A nanobody against Cx9C motif-containing protein 4

The starting design was a 122-residue nanobody that sat against the helices and adjoining loops of its target, mainly through CDR1 and CDR2. The target was mitochondrial Cx9C motif-containing protein 4 from leotiomyceta. All structures and binding outcomes here were computed, and none was measured.

Target sequence: MEGVDADPPCHPQACAIQACLTKNSYNEAKCRNQIIQLYKCCNALYTQKGEDAKTPSCPKSSLLKLKLKQIENGDF

Starting design: QVQLQESGGGLVQPGGSLRLSCAASGFTFLFYTTSWVRQAPGEGREWVSSISAFNDETYYDDSVKGRFTIARDNVKNTLYLLMDSLKSDDTAVYYCTTAGIHSVGRGRFDVWGQGTQVTVSS

This is the structural model for those sequences.
């Protein structure tokens, strides 16, 4: 499950980032998988519900597209 | 090593404008609610404005609403405070910080910059 149907959408993925950061002394490099899972959830949300969908858990679609492109290019 | 560095403060006349900047290293603003907090001489720290993690919800103290604008550039990883219509009461050291605006933090991440002085005087 990608969290698109959560309330708010993608909330479990946002919480997973925060949990990972807390566990790893805010070392973001150790939480790369959790960050990618949030971006995938947010992408699924915008694809399924439209780019005007709103959730506190997701960046705007324009920033999300930039981040997904960075992952595709191996820049992440 | 996580650092925050404020800049953009200075001396300005009442009614003037300033833009404060906060650069982060070792730290991505997108993942945290971040704030501007100010401290006048001899006074406690006063919350000014916050911008939420992930999305761009913004919050302002009533004393600055309509005059100040918080912004986050998630590409440059920089936080801003645009200050217009400055008054003498705005004179303070301004800090950018990840500290919670209402101290709800358990497992909280409290990073503070060194501050930048804003002085509003005729």
């Amino acid at each position: 499950m990608e969290g698109v149907d959560a309330d708010p959408p993608c909330h479990p993925q946002a919480c997973a980032i925060q949990a990972c950061l807390t566990k790893n002394s805010y070392n973001e490099a150790k939480c790369r998988n959790q960050i990618i899972q949030l971006y995938k959830c947010c992408n699924a949300l915008y694809t399924q519900k439209g780019e005007d969908a709103k959730t506190p858990s997701c960046p705007k679609s324009s920033l999300l597209k930039l981040k997904l492109k960075q992952i595709e290019n191996g820049d992440f | 090593q996580v650092q925050l560095q404020e800049s953009g403060g200075g001396l300005v006349q009442p009614g003037g404008s300033l833009r404060l900047s906060c650069a982060a290293s070792g730290f991505t603003f997108l993942f945290y609610t971040t704030s501007w907090v100010r401290q006048a001489p001899g006074e406690g720290r006063e919350w000014v404005s916050s911008i939420s993690a992930f999305n761009d919800e913004t919050y302002y103290d009533d004393s600055v609403k309509g005059r100040f604008t918080i912004a986050r550039d998630n590409v440059k990883n920089t936080l801003y405070l645009l200050m217009d219509s400055l008054k003498s009461d705005d004179t303070a050291v301004y800090y950018c910080t990840t500290a919670g605006i209402h101290s709800v933090g358990r497992g909280r991440f409290d990073v503070w910059g060194q501050g930048t002085q804003v002085t509003v005087s005729s």

Numbering runs sequentially along each chain, without an antibody scheme. In the binder's CDR1, Thr28 hydrogen-bonded to target Glu28, and Leu30, Phe31 and Tyr32 lay against a largely hydrophobic surface. In CDR2, Phe54 sat between the target's helices and a loop, Asn55 touched that loop, and Asp56 formed a salt bridge with target Lys60. Framework Asn74 met target Leu63, and Phe109 of CDR3 rested on target Tyr26. Each mutant was made from, and compared with, the best design so far, which I call the template.

The first mutant changed binder Phe54 to Met and Asn55 to Tyr. Phe54 had packed against target Ala14, Ile17, Leu38, Ser57 and Cys58, and Asn55 against target Pro56. The pair was predicted to be unfavorable for binding. Met54 reached target Pro59 but gave up Ala14 and Ile17, Tyr55 turned to target Lys54 and Lys60, and the Asp56 salt bridge disappeared. Poorer coverage of the helix may have mattered, though either swap could have been responsible.

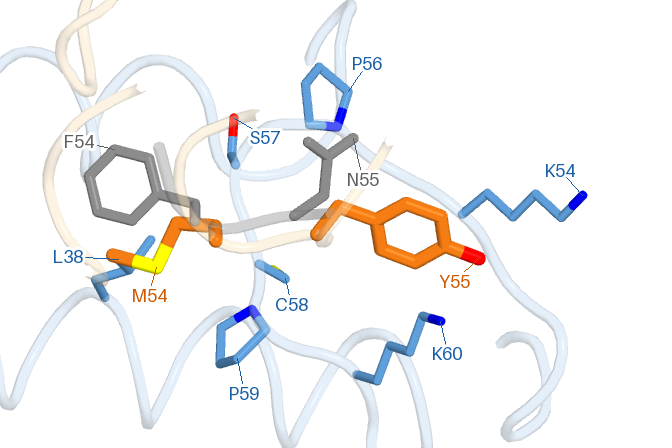
Phe54 to Met and Asn55 to Tyr, with old side chains in gray, new ones in orange, and target residues including Leu38, Pro56 and Lys60 in blue. Only one of the repeated predictions is pictured each time, with dashes for its possible hydrogen bonds; the text goes by what most predictions agree on, which may be fewer bonds.

Next came binder Thr28 to Asp and Gly107 to Ala. Thr28 had hydrogen-bonded to target Glu28 through backbone and side chain, while Gly107 in CDR3 had no lasting contact. As a result of these swaps, predicted affinity increased, and this mutant became the template. Asp28 kept the backbone bond and formed a salt bridge with target Lys67. Binder Leu30 moved from target Leu63 to Tyr39, and the Asp56 salt bridge was lost. The new charge pair seemed the likeliest cause, although Ala107, still without a steady contact, could have helped indirectly.

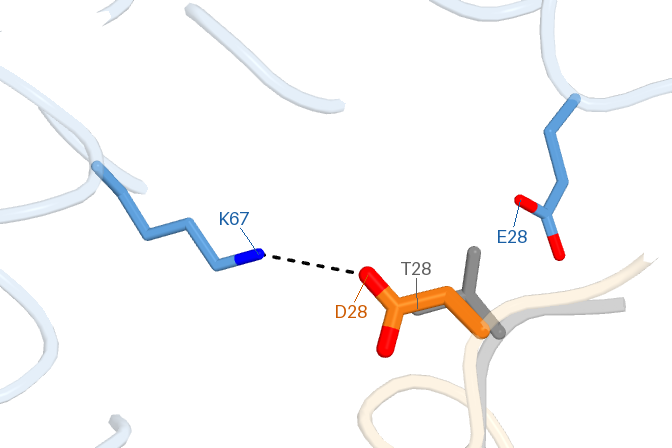
Thr28 to Asp, beside target Glu28 and Lys67.

On that template, binder Phe27 went to Met and Phe54 to Ser. Phe27, in CDR1, had only grazed target Glu28, whereas Phe54 had spanned from target Ala14 to Cys58. In this mutant, modelled binding was greatly diminished. The nanobody could not be placed reliably, leaving no contacts to read. I suspected the loss of the buried ring at 54, but the pair could not establish that.

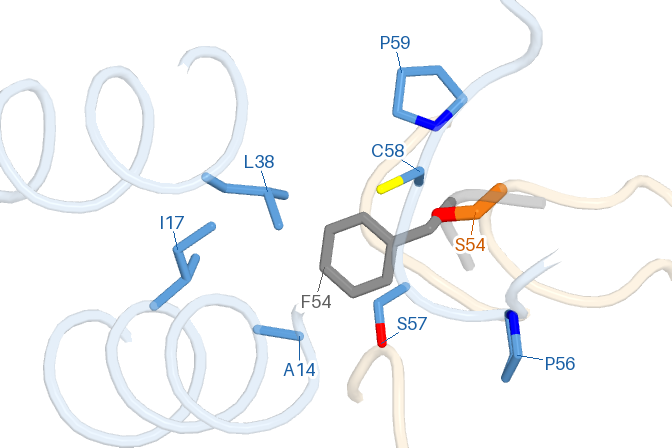
Phe54 to Ser, among target Ala14, Ile17, Leu38 and Pro56 to Pro59.

Binder Phe54 to Ser was also combined with Asn55 to Leu, replacing the ring against target Leu38 and the amide against target Pro56. The result was predicted to be a far looser binder than the template. No dependable pose emerged. Apparently a hydrophobic neighbor could not stand in for the ring.

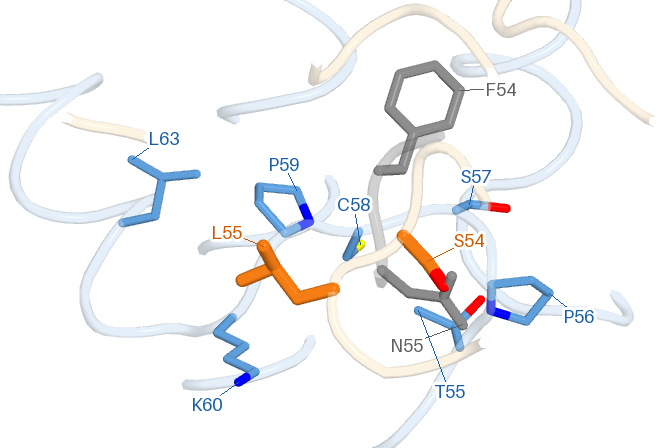
Phe54 to Ser and Asn55 to Leu, laid onto the template's pose near target Thr55 to Lys60 and Leu63.

Binder Phe27, with its glancing contact to target Glu28, was then changed to Asn. The computed change in binding was a large decrease. Asn27 hydrogen-bonded to the backbone of target Tyr26, but the nanobody shifted, so that binder Phe109 left that tyrosine and Phe31 picked up target Tyr39. Since Phe27 had hardly touched the target, its likely job was to support the shape of CDR1.

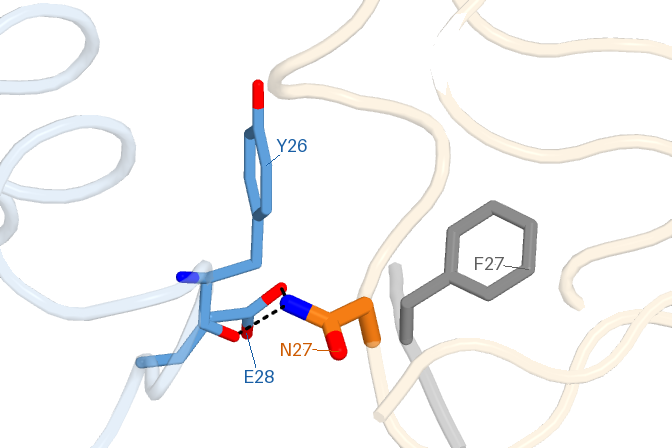
Phe27 to Asn, near target Tyr26 and Glu28.

The next swap was binder Asn55 to Asp, at the contact with target Pro56. It was predicted to be neutral for binding, and the template kept Asn. Asp55 leaned on the same proline. The two side chains are nearly identical in shape, and this contact seemed indifferent to the added charge.

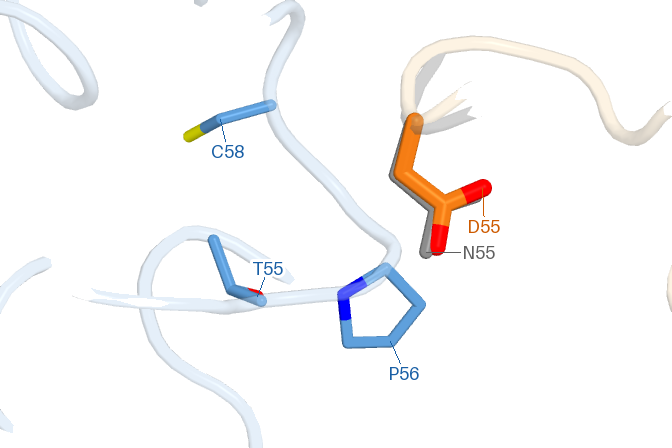
Asn55 to Asp, beside target Thr55, Pro56 and Cys58.

Binder Phe54 to Gln altered only the residue lying among target Ala14, Ile17 and Leu38. With this swap, predicted affinity fell steeply, and the complex had no trustworthy arrangement. A flexible, polar amide was probably a poor substitute for a flat ring against those nonpolar side chains.

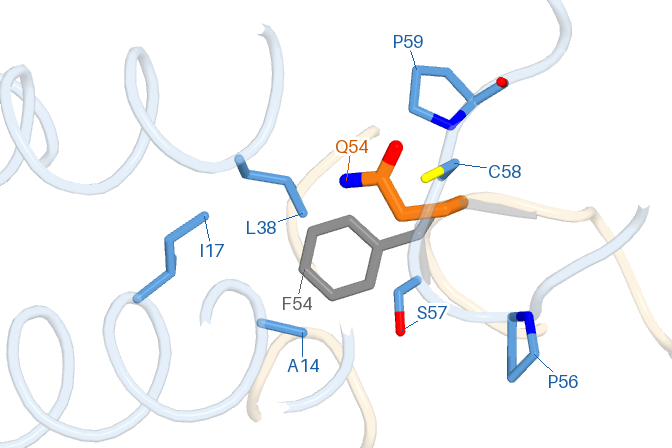
Phe54 to Gln, with target Ala14, Ile17, Leu38 and the loop around Cys58.

In CDR1, binder Phe31 went to Pro. In the template its ring had packed against target Ile17, Glu28 and Ile35, and its backbone had hydrogen-bonded to target Gln18. The mutant's computed binding was much diminished, with no settled pose. Proline removes the aromatic ring and the backbone NH while constraining the loop, and any of these could have done the damage.

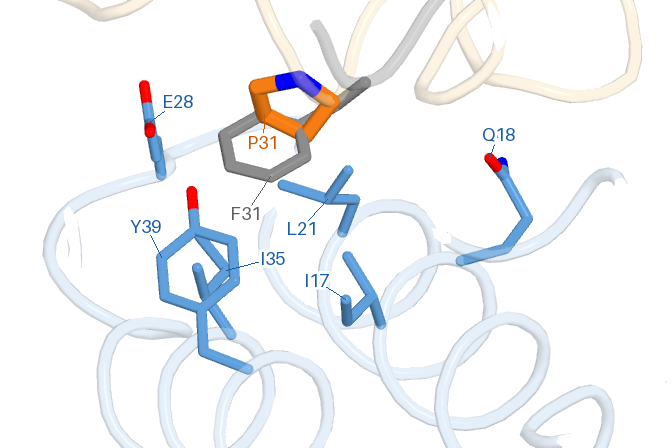
Phe31 to Pro, among target Ile17, Gln18, Leu21, Glu28, Ile35 and Tyr39.

Binder Tyr32, which had covered target Leu21 and Tyr26, was changed to Val. This gave a much looser binder in the prediction. Val32 still touched target Tyr26 but no longer Leu21. Binder Val2 and Phe27 came onto target Tyr26 as Phe109 left it, Leu30 lost target Tyr39, and Asp28 lay close to the like charge of target Glu28. Valine was probably too short to hold this part of the interface in register.

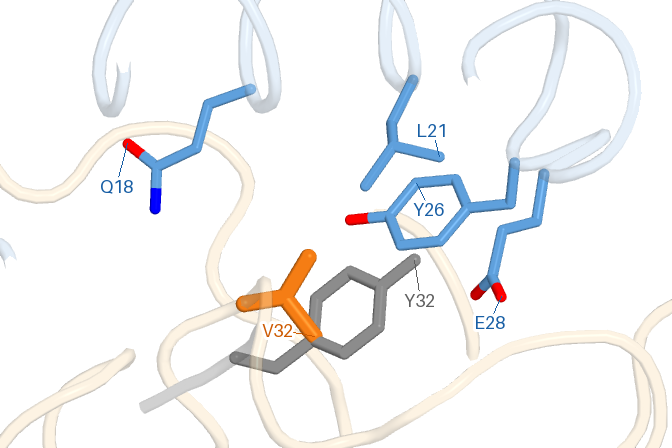
Tyr32 to Val, with target Gln18, Leu21, Tyr26 and Glu28.

Binder Phe54 to Tyr added a hydroxyl to the ring between target Ala14, Ile17, Leu38 and the loop. The swap was predicted to be favorable for binding, and it joined Asp28 and Ala107 in the template. Tyr54 lost target Ile17 but kept the rest of the packing and hydrogen-bonded to target Gln18. The likely advantage was that the ring still filled the hollow while its hydroxyl found a polar partner.

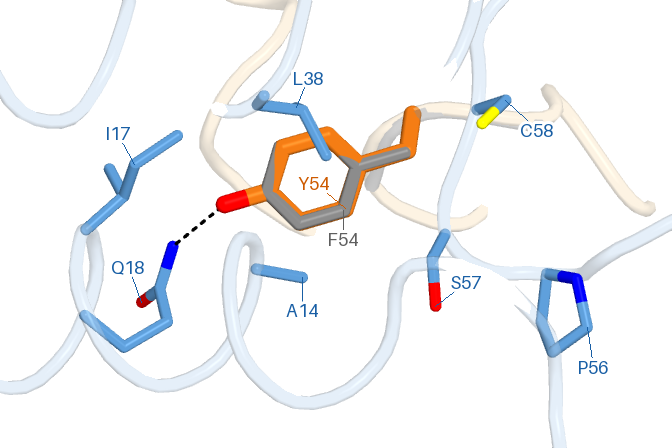
Phe54 to Tyr, among target Ala14, Ile17, Gln18, Leu38 and Pro56 to Cys58.

The next mutant carried binder Asp28 to Gly and Leu30 to Trp. Asp28 had bonded to target Glu28 and Lys67, and Leu30 had rested on target Tyr39. As a result of the pair, expected affinity dropped sharply, and no reliable pose was found. Glycine removed the charge and may have loosened the loop, while tryptophan may have been too bulky. Their effects could not be separated.

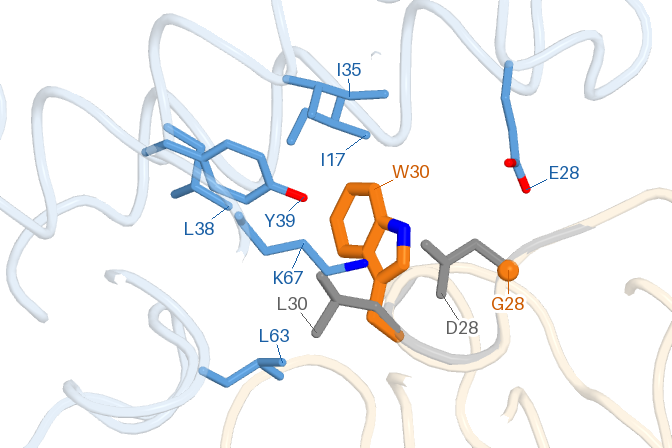
Asp28 to Gly and Leu30 to Trp, laid onto the template's pose near target Glu28, Tyr39, Leu63 and Lys67.

Binder Leu30 to Ile changed only the branching of the side chain against target Tyr39. Modelled binding was greatly diminished in this mutant. Ile30 packed against target Pro59 and Leu63 instead, and binder Asp28 lost its salt bridge to target Lys67 and sat near the negative Glu28. Branching next to the backbone may have nudged CDR1 enough to spoil its charge pairing.

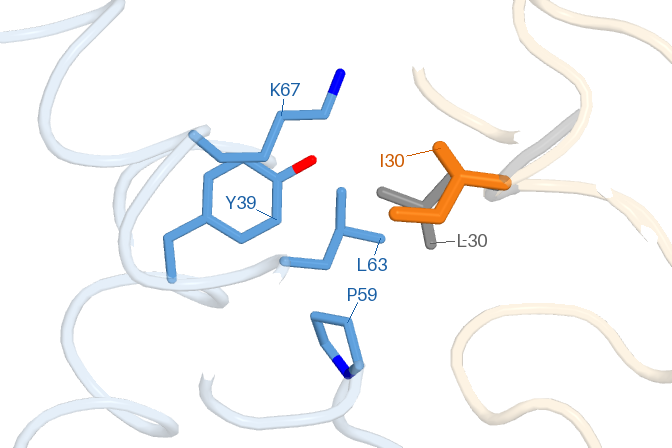
Leu30 to Ile, with target Tyr39, Pro59, Leu63 and Lys67.

Binder Phe27 to Gly was then paired with Phe31 to Ile. The first ring had brushed target Glu28, and the second had sat among target Ile17, Glu28 and Ile35. This nanobody was predicted to bind far more loosely than the template. Ile31 lost target Ile17 and the backbone bond to Gln18, and the pose shifted. Binder Tyr54 slid from target Ala14 and Gln18 toward Pro59, and Phe109 left target Tyr26. New CDR3 contacts, from Ile101 to target Ala14 and Asp110 to target Tyr26, evidently did not compensate.

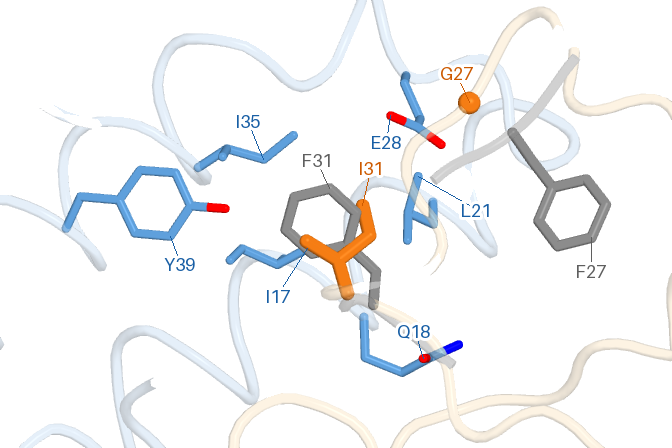
Phe27 to Gly and Phe31 to Ile, near target Ile17, Gln18, Glu28 and Ile35.

Another mutant combined binder Asp28 to Thr with Asn55 to Gly, replacing the partners of target Lys67 and Pro56, respectively. The predicted change in binding was a large decrease, and the nanobody's placement became uncertain. Threonine cannot form the salt bridge, but the starting design had docked with Thr28, so a more flexible CDR2 may also have contributed.

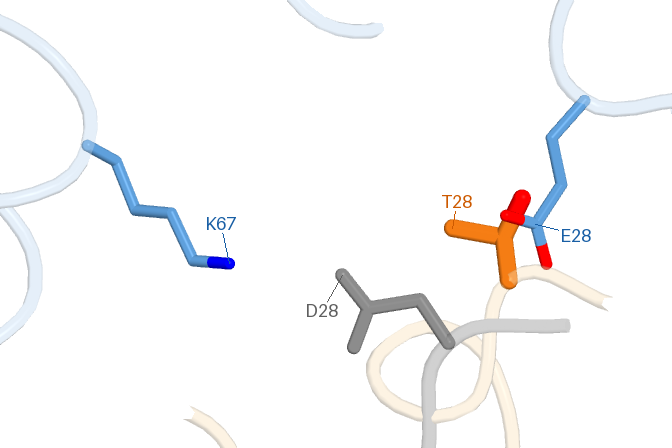
Asp28 to Thr, laid onto the template's pose beside target Glu28 and Lys67.

Binder Tyr54 to Leu came with Phe109 to Leu. Tyr54 had filled its hollow and bonded to target Gln18, and Phe109 had lain on target Tyr26. Together the swaps were computed to be strongly unfavorable for binding. Leu54 touched only target Leu38 and Ser57, while Leu109 kept its contact. Binder Leu30 gained target Leu63, and Phe31 lost target Glu28. The thinner packing at 54 fitted a need for an aromatic ring, without clearing Leu109 of blame.

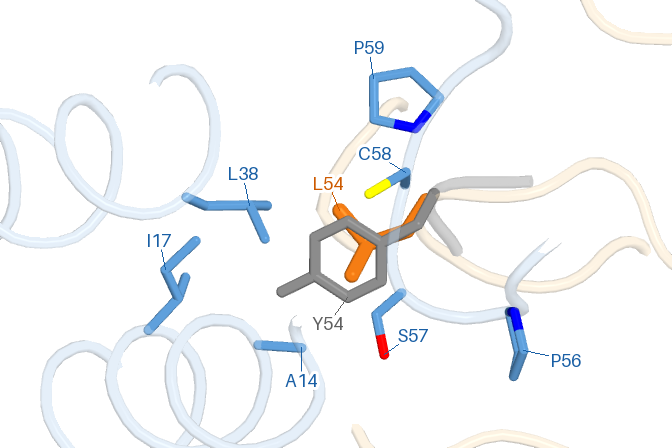
Tyr54 to Leu, among target Ala14, Ile17, Leu38 and Pro56 to Pro59.

Binder Leu30, the partner of target Tyr39, was next changed to Tyr. Predicted affinity decreased greatly as a result. Tyr30 hydrogen-bonded to the backbone of target Ser57 and Cys58 and lay against Pro59 and Leu63. However, binder Tyr54 lost target Leu38 and Ser57, Phe31 lost target Glu28, and Asp28 came near that glutamate's charge. The larger ring seemed to win its contacts at its neighbors' expense.

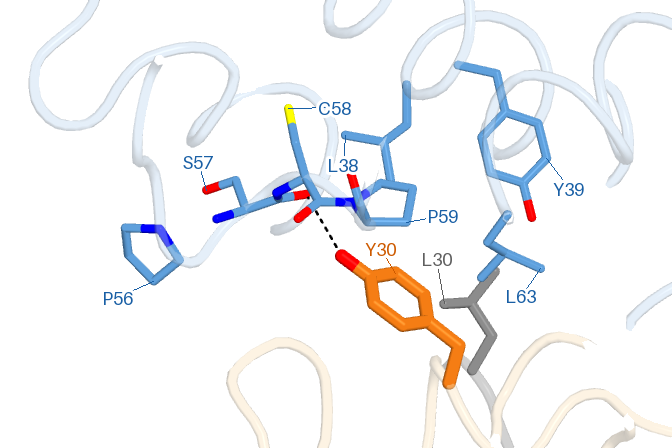
Leu30 to Tyr, with target Leu38, Tyr39, Pro56 to Pro59 and Leu63.

Binder Phe31 to Leu was tried with Arg108 to Trp. Phe31 had engaged target Ile17, Gln18, Glu28 and Ile35, and Arg108 in CDR3 had leaned on target Tyr26. The mutant showed much diminished binding in the model. Leu31 lost target Ile17 and the bond to Gln18, Trp108 only skimmed target Tyr26, and Leu30 picked up target Leu63. Both altered sites lost contact, so either might have explained the result.

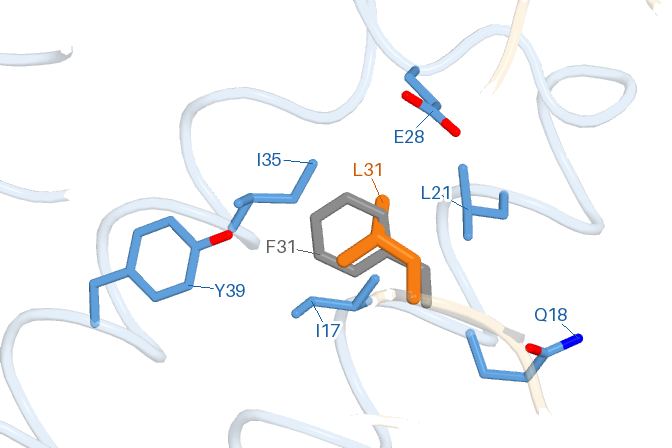
Phe31 to Leu, near target Ile17, Gln18, Glu28 and Ile35.

Binder Phe31 to Ile was also made alone, at the ring's seat on target Ile17, Glu28 and Ile35. The outcome was a far looser predicted binder. Ile31 kept the backbone bond to target Gln18 and the contact with Glu28 but reached neither isoleucine. The pose moved, and binder Tyr54 lost its hydrogen bond. This swap was therefore damaging even with Phe27 intact, suggesting that the site needed the ring's reach as well as its hydrophobicity.

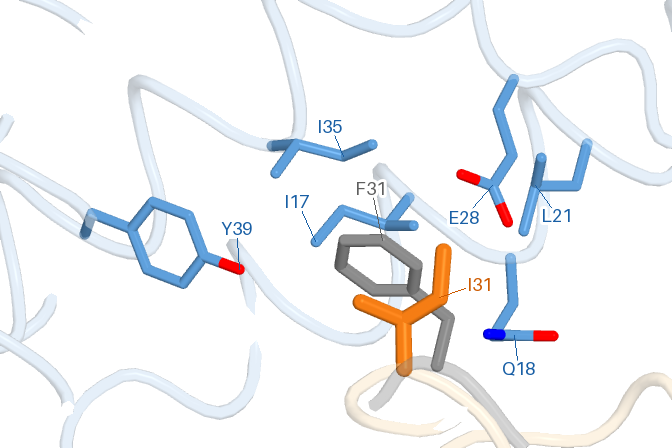
Phe31 to Ile, among target Ile17, Gln18, Leu21, Glu28, Ile35 and Tyr39.

Binder Phe31 to Met was paired with Tyr32 to Trp. Phe31 had bridged target Ile17 and Ile35, while Tyr32 had covered target Leu21 and Tyr26 and, in this template, hydrogen-bonded to Glu28. The computed change in binding was a steep decrease. With no credible pose, contacts could not explain it, though reshaping adjacent aromatic residues plausibly disrupted a close fit.

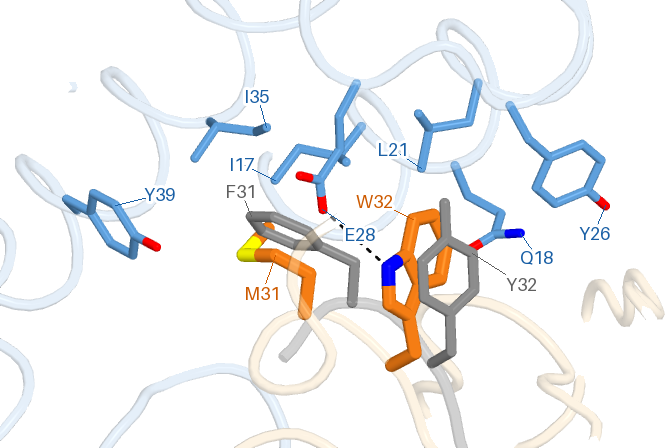
Phe31 to Met and Tyr32 to Trp, near target Ile17, Leu21, Tyr26, Glu28 and Ile35.

The best design overall carried Thr28 to Asp, Phe54 to Tyr and Gly107 to Ala. It was predicted to bind far better than the starting design, and its interface was modelled with confidence.

Final design: QVQLQESGGGLVQPGGSLRLSCAASGFDFLFYTTSWVRQAPGEGREWVSSISAYNDETYYDDSVKGRFTIARDNVKNTLYLLMDSLKSDDTAVYYCTTAGIHSVGRARFDVWGQGTQVTVSS

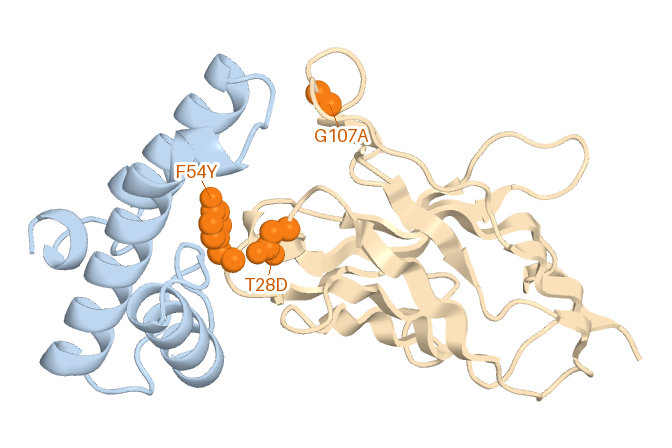
The final complex, with the target in pale blue, the binder in pale orange, and the side chains that differ from the start as orange spheres.

Taken together, the predictions favored an interface carried by aromatic residues in CDR1 and CDR2. Binder position 54 did best with Tyr, which packed among target Ala14, Leu38, Ser57 and Cys58 and bonded to Gln18. Position 31 favored Phe, reaching target Ile17 and Ile35, and position 32 favored Tyr over target Leu21 and Tyr26. Around these, the preferred residues were Phe27 as a probable loop support, Leu30 against target Tyr39, and an acidic Asp28 facing target Lys67, though its gain came only in company with Ala107. Position 55 accepted Asn or Asp, and binder Arg108 and Phe109 completed the contact around target Tyr26.

The predictions argued against small, aliphatic or flexible polar replacements for the CDR1 and CDR2 rings, against extra bulk or altered branching at position 30, and against changes that brought binder Asp28 near the charge of target Glu28. A new hydrogen bond was favored only where the surrounding packing stayed largely in place.